The binder covers a patch of bacterial 6-carboxy-5,6,7,8-tetrahydropterin synthase where two kinds of surface meet. One is a helix lined with leucine and methionine, and the other is a more polar stretch of strands and loops containing glycines and histidines. All structures and binding effects described here are computed, and none has been measured.

Target sequence: METQTPITITKEYRWEMGHRLAAHAGHCRNLHGHSYRAVVALTGHAGENGMVLDFAEVTEAVRPIIDSLDHATMLQDSDEPLTGMLCSLGLKVVSVPFTPTTEELCRWMLGEIAGGLKARGAAGTLALTIHETSTSTVTMSQRL

Starting minibinder, 93 residues long: GEKLPKFSAEEQEAFEIFVDAALSALDSEYDDGNFRFLAEQLWKALVRLLEAAEASDGDDNFDGISEEYLRALLDIIEEAMEKNGYDDFERLQ

Predicted structure:
């Protein structure tokens, strides 16, 4: 049979990260921490070697992104003086130009992971699911 | 290292928000990592502030925040982390 059924491979990654939503109404509260879990799903066709992509290659594309976030507090780049205060105390901060919601985090991570996978020859559909809690998730996908 | 600067009024408010977030997580109905993350971050901050206080003679970087207050917070956080069985127990020693 010349047409192959697509195969989905998955890898899971975890990290600890805090965030808060910078509020325009002067709300300077609600710093939260989560034990995040990301599920990276790549759907494509097995090549002549029998793989969609080597799991090690998936991890090489994803791990640097996870490491950049792990044990950090993600804050919008306008969120001062909180950013400066945390940094002065030796805490890790990741500044971003977007509101650090799980939706925007997922959007950003999807783009970064897609770039890394494309550079490694991946083709097909990438889906990223971020679990903010055991009951709350965000999923986004894109073609590679 | 470099000594910590004096906290401005805005920085003291940000520190209080951080402390309040961590202490409020003690009553969380939900263990989704919130207390663990915030407690660990506050613990690291308190250790740094107390180390800076020990290194400083005549420095006013604690004008709005007493050393006794910082030690009390550290005790509270460490006890709560131990009570909740977090993996960072040895780091608190």
């Amino acid at each position: 049979m010349e047409t192959q059924t697509p195969i989905t491979i998955t890898k899971e990654y975890r990290w600890e990260m805090g965030h808060r939503l910078a509020a325009h109404a002067g709300h300077c509260r609600n710093l939260h921490g989560h034990s995040y879990r990301a599920v990276v799903a790549l759907t494509g066709h097995a090549g002549e070697n029998g793989m969609v992509l080597d799991f090690a290659e998936v991890t090489e594309a994803v791990r640097p992104i996870i490491d950049s976030l792990d044990h950090a507090t993600m804050l919008q780049d306008s969120d001062e003086p909180l950013t400066g205060m945390l940094c002065s105390l030796g805490l890790k901060v990741v500044s971003v130009p977007f509101t650090p919601t799980t939706e925007e985090l997922c959007r950003w991570m999807l783009g970064e992971i897609a770039g890394g996978l494309k550079a490694r020859g991946a083709a097909g559909t990438l889906a990223l699911t971020i679990h903010e809690t055991s009951t709350s998730t965000v999923t986004m996908s894109q073609r590679l | 290292g470099e000594k910590l600067p004096k906290f401005s009024a805005e920085e003291q408010e940000a520190f209080e928000i951080f402390v309040d977030a961590a202490l409020s997580a003690l009553d969380s109905e939900y263990d989704d990592g919130n207390f663990r993350f915030l407690a660990e971050q506050l613990w690291k901050a308190l250790v740094r502030l107390l180390e800076a206080a020990e290194a400083s003679d005549g420095d006013d970087n604690f004008d709005g925040i007493s050393e006794e207050y910082l030690r009390a917070l550290l005790d509270i956080i460490e006890e709560a982390m131990e009570k909740n069985g977090y993996d960072d127990f040895e780091r608190l020693q």

The binder meets the target mainly through its first two helices. From the first, F15 and F18 reach a hydrophobic patch made of target L31, M85, L86, L89 and L91. Along the second, Q41, K44, A45, R48 and L49 line up beside target L89 and L91, while L38 rests on target L31. Earlier in that helix, binder N34 forms hydrogen bonds with the backbone of target G33, and binder F37 lies across target E16, M17, G18, G33, H71 and A72. Each variant is made from the working design, the best one so far, and is compared with it. Edited positions always belong to the binder.

Changing L to Y at position 38 is predicted to diminish binding sharply. The leucine in the second helix rests against target L31, whereas the tyrosine variant cannot be placed reliably on the target. A rigid ring with a hydroxyl tip may be too much for this space, and the leucine stays.

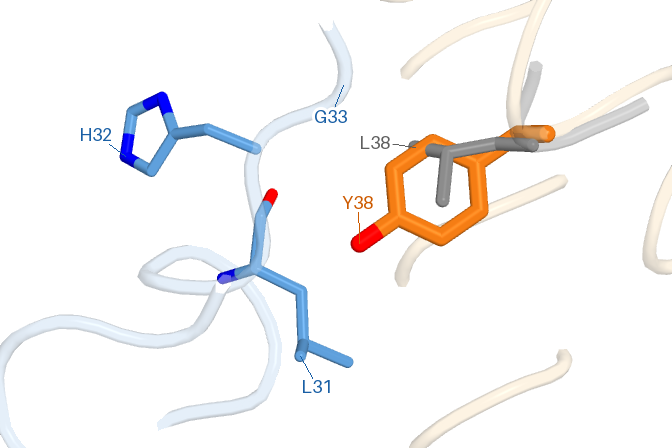
L to Y at position 38, with the old side chain in gray, the new one in orange, and target L31, H32 and G33 in blue. Here and below, any dashes link polar atoms that lie close in one sampled model; the description keeps to bonds found in a majority of the models.

K to A at position 44 is predicted to diminish binding. The lysine lies against target L91, which alanine only grazes. Elsewhere, binder F7 gains target L89, and binder A14 shifts from target L82 to P81. Although lysine is charged at its tip, its stem is hydrocarbon and probably helps cover the target leucine. The edit is dropped.

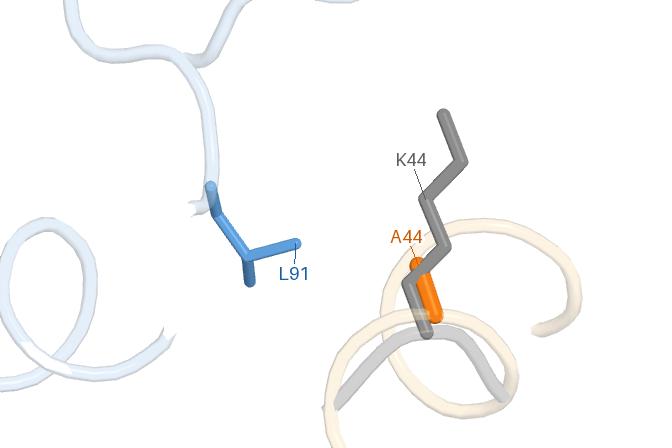
K to A at position 44, beside target L91.

With L to Q at position 4, predicted binding is essentially unchanged. This leucine, in the binder's opening loop, only brushes target S88 and L89, and glutamine makes no lasting contact. So light a touch appears to be worth little, and the working design remains as it was.

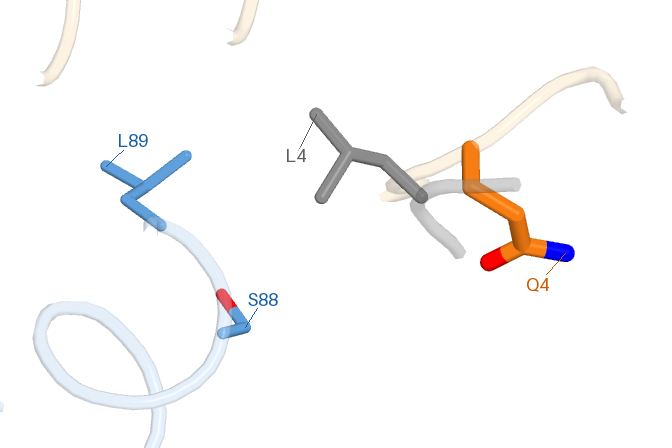
L to Q at position 4, with target S88 and L89.

A variant combining E to F at position 13 with F to M at position 18 is predicted to diminish binding. Both sit in the first helix, where E13 has no stable target contact but F18 touches target L31, M85, L86 and L91. The variant has no dependable bound structure. Losing a broad ring from that hydrophobic cluster is the likelier cause, though the pairing leaves this open. Neither edit is kept.

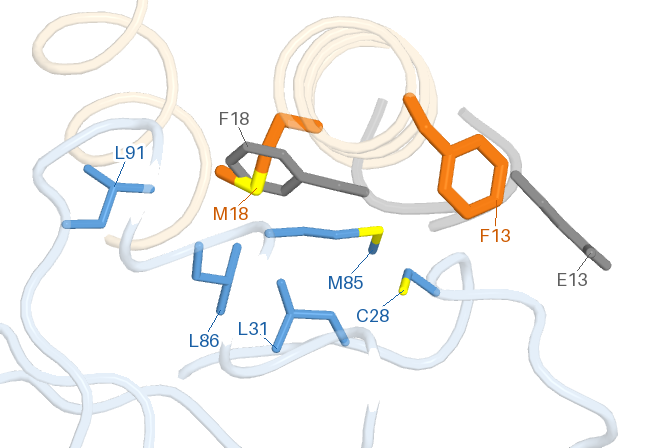
E to F at position 13 and F to M at position 18, with target C28, L31, M85, L86 and L91.

L to V at position 70 is predicted to boost binding. The position is in the third helix, and neither side chain keeps in contact with the target. Elsewhere, binder F7 picks up target L89. A subtle change in the binder's own packing is possible, but the contacts do not really explain the gain. V70 enters the working design.

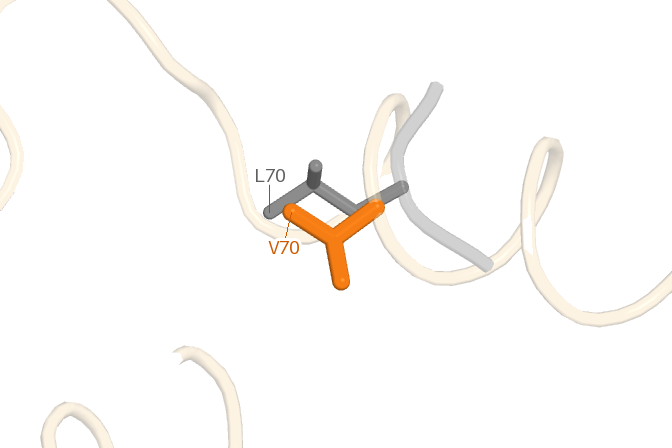
L to V at position 70, with no target residue near enough to draw.

Together, E to D at position 16 and R to M at position 48 are predicted to diminish binding greatly. Position 16 stays clear of the target either way, and methionine touches target L89 as arginine did, so the contacts offer no explanation. Aspartate's weaker preference for helices or the loss of arginine's charge could matter. Both edits are set aside.

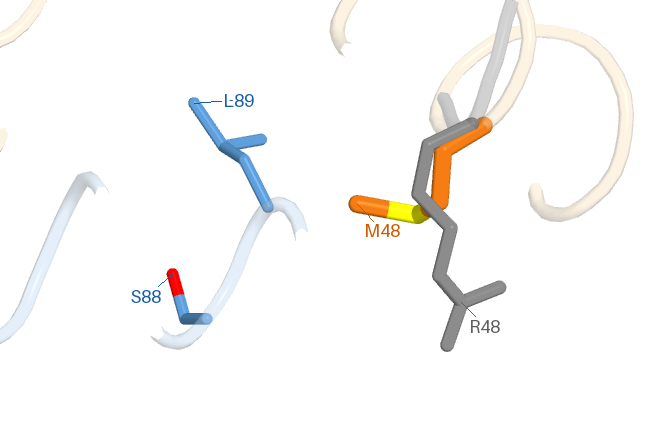
R to M at position 48, near target S88 and L89.

Pairing E to Y at position 11 with A to N at position 14 is predicted to diminish binding severely. In the working design, these first-helix residues meet target P81, and A14 also touches target L82. After the edits, the binder's placement is uncertain. Either larger side chain could crowd this close approach, and asparagine would also bring a polar group to a nonpolar spot. The variant is discarded.

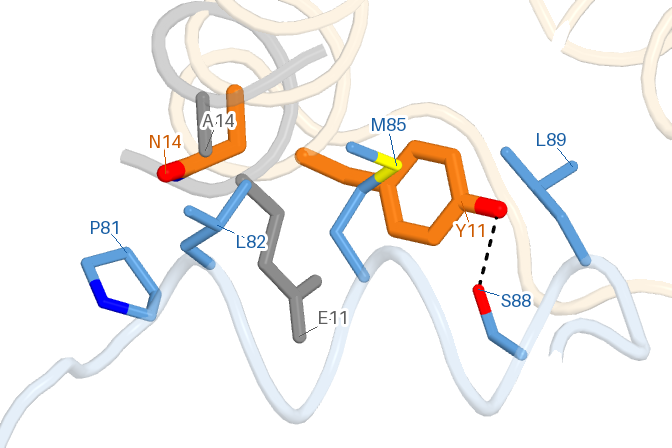
E to Y at position 11 and A to N at position 14, with target P81, L82, M85, S88 and L89.

P to I at position 5, made alongside N to R at position 34, is predicted to diminish binding by a wide margin. The loop proline's contact with target S88 disappears. Binder N34 had touched target H32 and formed hydrogen bonds to the backbone of target G33, but arginine merely skims G33. Those lost bonds are a plausible cause, although the proline may matter too. Neither edit carries forward.

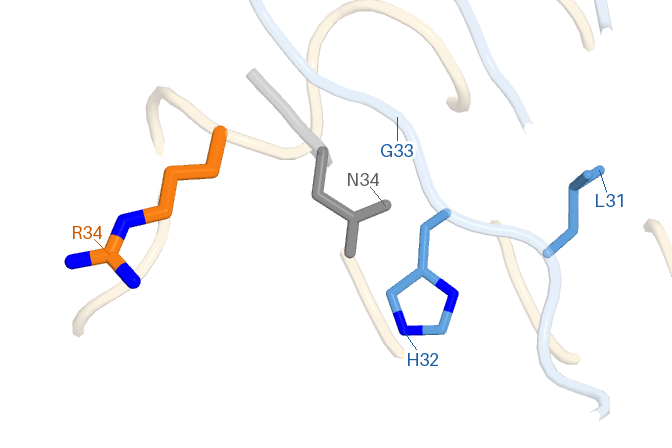
N to R at position 34, with target L31, H32 and G33.

The combination of F to M at position 7 and N to D at position 34 is predicted to diminish binding strongly. In the opening loop, methionine keeps target L89 but loses M85. Aspartate preserves the hydrogen bonds to target G33 but loses H32. New contacts from binder E10 to target P81 and from binder A14 to target M85 evidently do not compensate. The cost may come from the missing ring or from a charge placed near target backbone, and both edits are dropped.

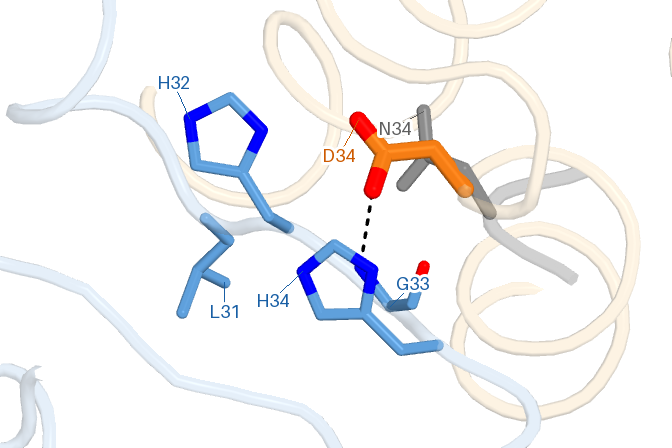
N to D at position 34, with target L31, H32, G33 and H34.

Q to R at position 41 is predicted to diminish binding steeply. The glutamine, midway along the second helix, leans on target L91, and the arginine variant yields no trustworthy complex. A longer, positively charged side chain may be hard to accommodate against that leucine. Q41 stays.

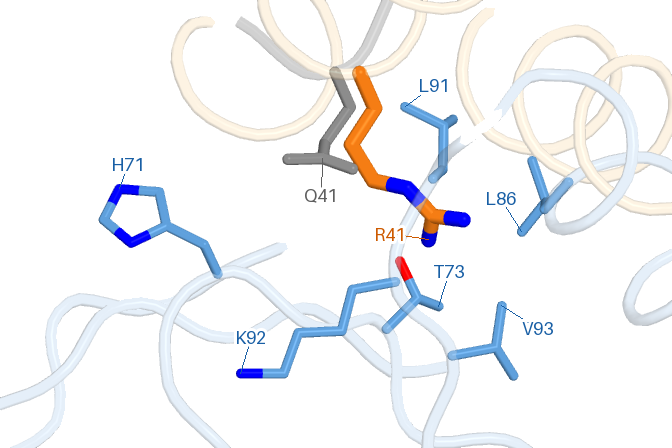
Q to R at position 41, with the variant laid onto the earlier design's pose, among target H71, T73, L86, L91, K92 and V93.

Switching A to P at position 45 is predicted to diminish binding drastically. Alanine sits against target L89, while with proline the bound arrangement is unresolved. Proline lacks the backbone hydrogen that a helix uses for bonding, so it probably distorts the second helix where it meets the target. The alanine is retained.

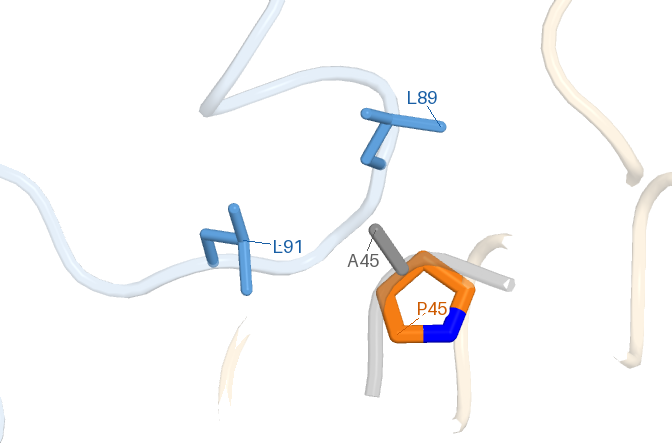
A to P at position 45, beside target L89 and L91.

One turn along, L to W at position 49 is predicted to diminish binding heavily. This leucine also touches target L89, and the tryptophan variant finds no convincing fit. Both side chains are hydrophobic, which suggests that size or shape is the obstacle. The working design keeps L49.

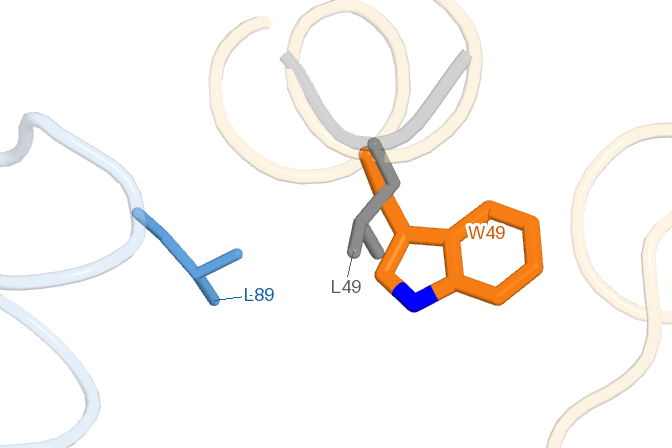
L to W at position 49, beside target L89.

A variant with D to P at position 20 is predicted to diminish binding greatly. The aspartate has no persistent target contact, yet its replacement leaves the binder without a reliable placement. Proline likely disrupts the first helix, which holds binder F15 and F18 in position. The edit is not adopted.

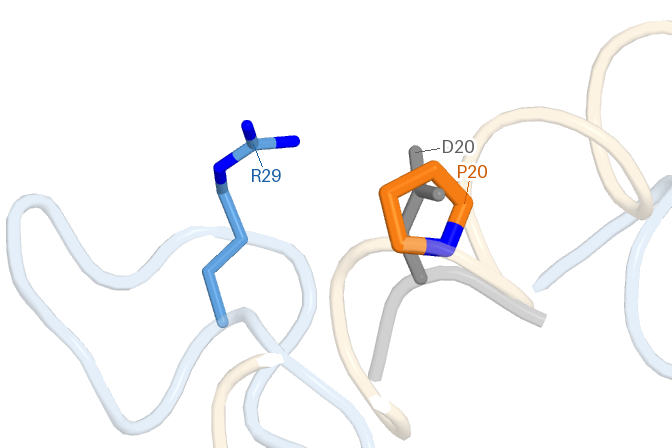
D to P at position 20, near target R29.

L to I at position 38 is predicted to diminish binding sharply. Leucine touches target L31, and isoleucine reaches H32 and G33 as well, but neighboring binder F37 loses target G33. Isoleucine branches close to the backbone and may disturb the local fit. Touching more residues need not make a better interface, and the leucine stays.

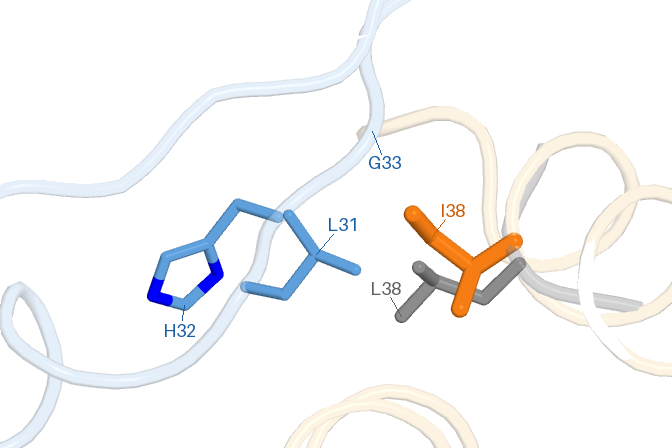
L to I at position 38, with target L31, H32 and G33.

When E to V at position 10 accompanies A to L at position 21, the pair is predicted to diminish binding severely. The original first-helix residues make only glancing contacts, E10 with target P81 and A21 with target L31, and the variant's contacts are too uncertain to read. Leucine may crowd the target loop, or valine may weaken the helix. Neither is kept.

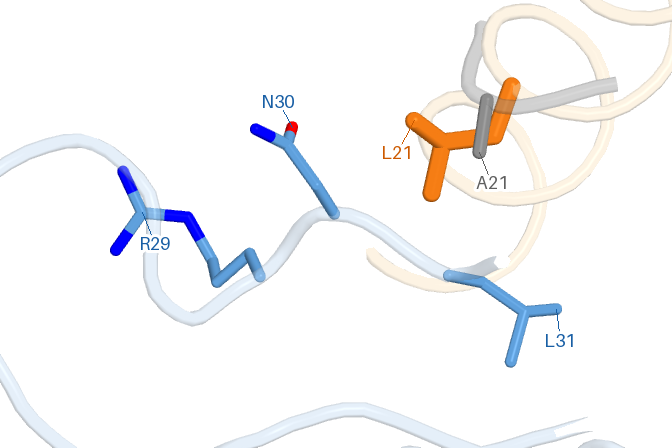
A to L at position 21, with target R29, N30 and L31.

Changing I to F at position 17 is predicted to boost binding. From the first helix, isoleucine only grazes target R20, C28 and R29, whereas phenylalanine settles against target R20 and N30. An aromatic ring can lie along the flat groups that end arginine and asparagine, which may explain why it suits these polar loops. F17 joins V70 in the working design.

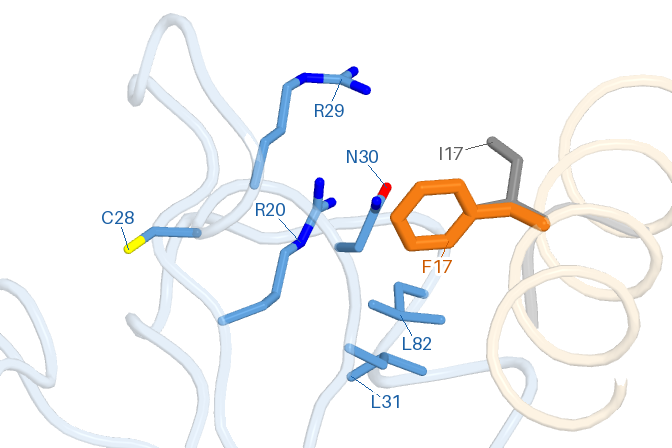
I to F at position 17, with target R20, C28, R29, N30, L31 and L82.

Made together, A to N at position 21 and L to M at position 38 are predicted to boost binding. In the working design, A21 now rests on target L31. Asparagine keeps that contact, adds target N30 and forms a hydrogen bond to the L31 backbone. Methionine touches target L31 and H32, as leucine does at this stage, while binder N34 loses its backbone-to-backbone bond with target G33. The new hydrogen bond is an appealing explanation, but flexible methionine may also fit where tyrosine and isoleucine did not, so neither edit can take sole credit. Both carry forward.

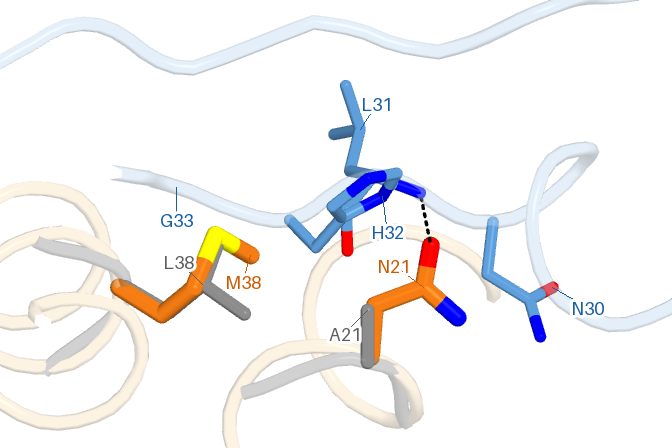
A to N at position 21 and L to M at position 38, with target N30, L31, H32 and G33.

E to Q at position 11 plus L to F at position 26 leaves predicted binding about the same. Glutamine brushes target P81 and M85 as glutamate did, adding a faint touch on G84, and position 26 has no steady target partner in either form. These first-helix edits seem too peripheral to matter, and they are not retained.

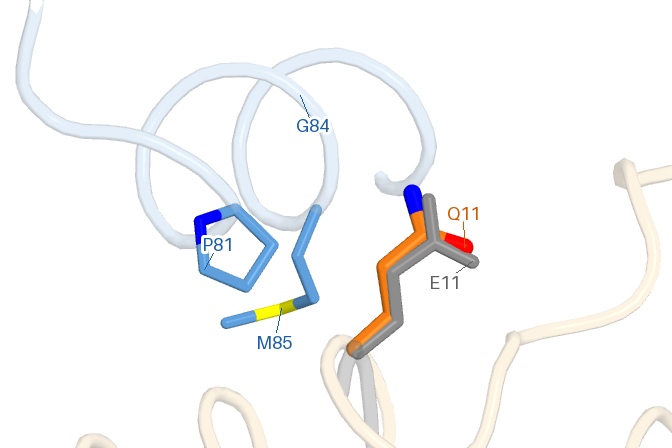
E to Q at position 11, with target P81, G84 and M85.

Combining Q to N at position 41 with L to A at position 49 is predicted to diminish binding. Asparagine still meets target L91, and binder F37 gains target T73, but alanine no longer reaches target L89. That lost hydrophobic contact is the most visible cost, though shortening position 41 may contribute. The working design stands.

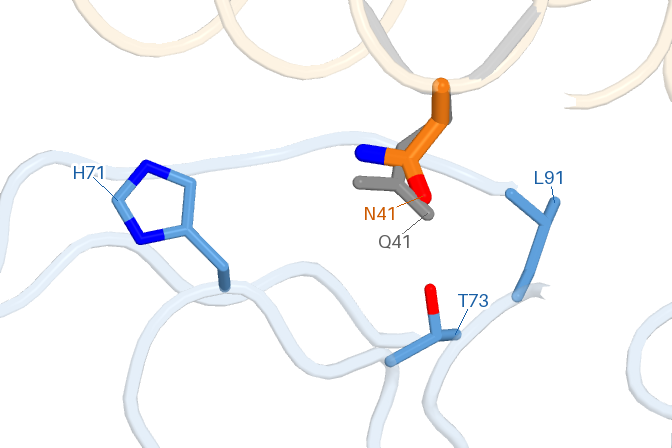
Q to N at position 41, with target H71, T73 and L91.

The best design overall carries I to F at position 17, A to N at position 21, L to M at position 38 and L to V at position 70. Together these edits are predicted to boost binding greatly over the start, and the interface is modelled with confidence.

Final sequence: GEKLPKFSAEEQEAFEFFVDNALSALDSEYDDGNFRFMAEQLWKALVRLLEAAEASDGDDNFDGISEEYVRALLDIIEEAMEKNGYDDFERLQ

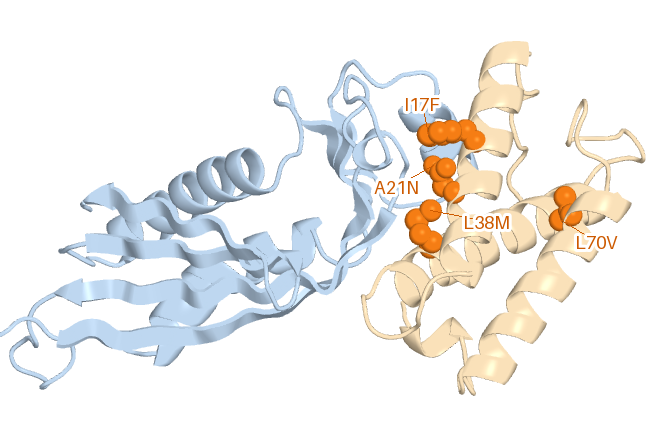
The whole final complex, with the target in pale blue, the binder in pale orange and the side chains that differ from the start as orange spheres.

Around the target's hydrophobic helix, the predictions favor keeping the binder's aromatic F7, F15 and F18, small A14 and A45, and medium-sized L49, with Q41 and the long K44 against target L91 and R48 beside target L89. Support is less direct for positions 7, 14, 18 and 48, which change only in pairs. Binder F15 and the wide-reaching F37 are never edited, so their case rests on contacts alone.

On the polar side, the predictions favor an aromatic ring at binder position 17 against target R20, and asparagines at 21 and 34 that form hydrogen bonds to the backbone of target L31 and G33, with methionine at 38 accompanying N21. Away from the interface, they prefer valine at 70. They argue against proline within the two contacting helices, tyrosine or isoleucine at 38, arginine at 41, alanine at 44 and tryptophan at 49.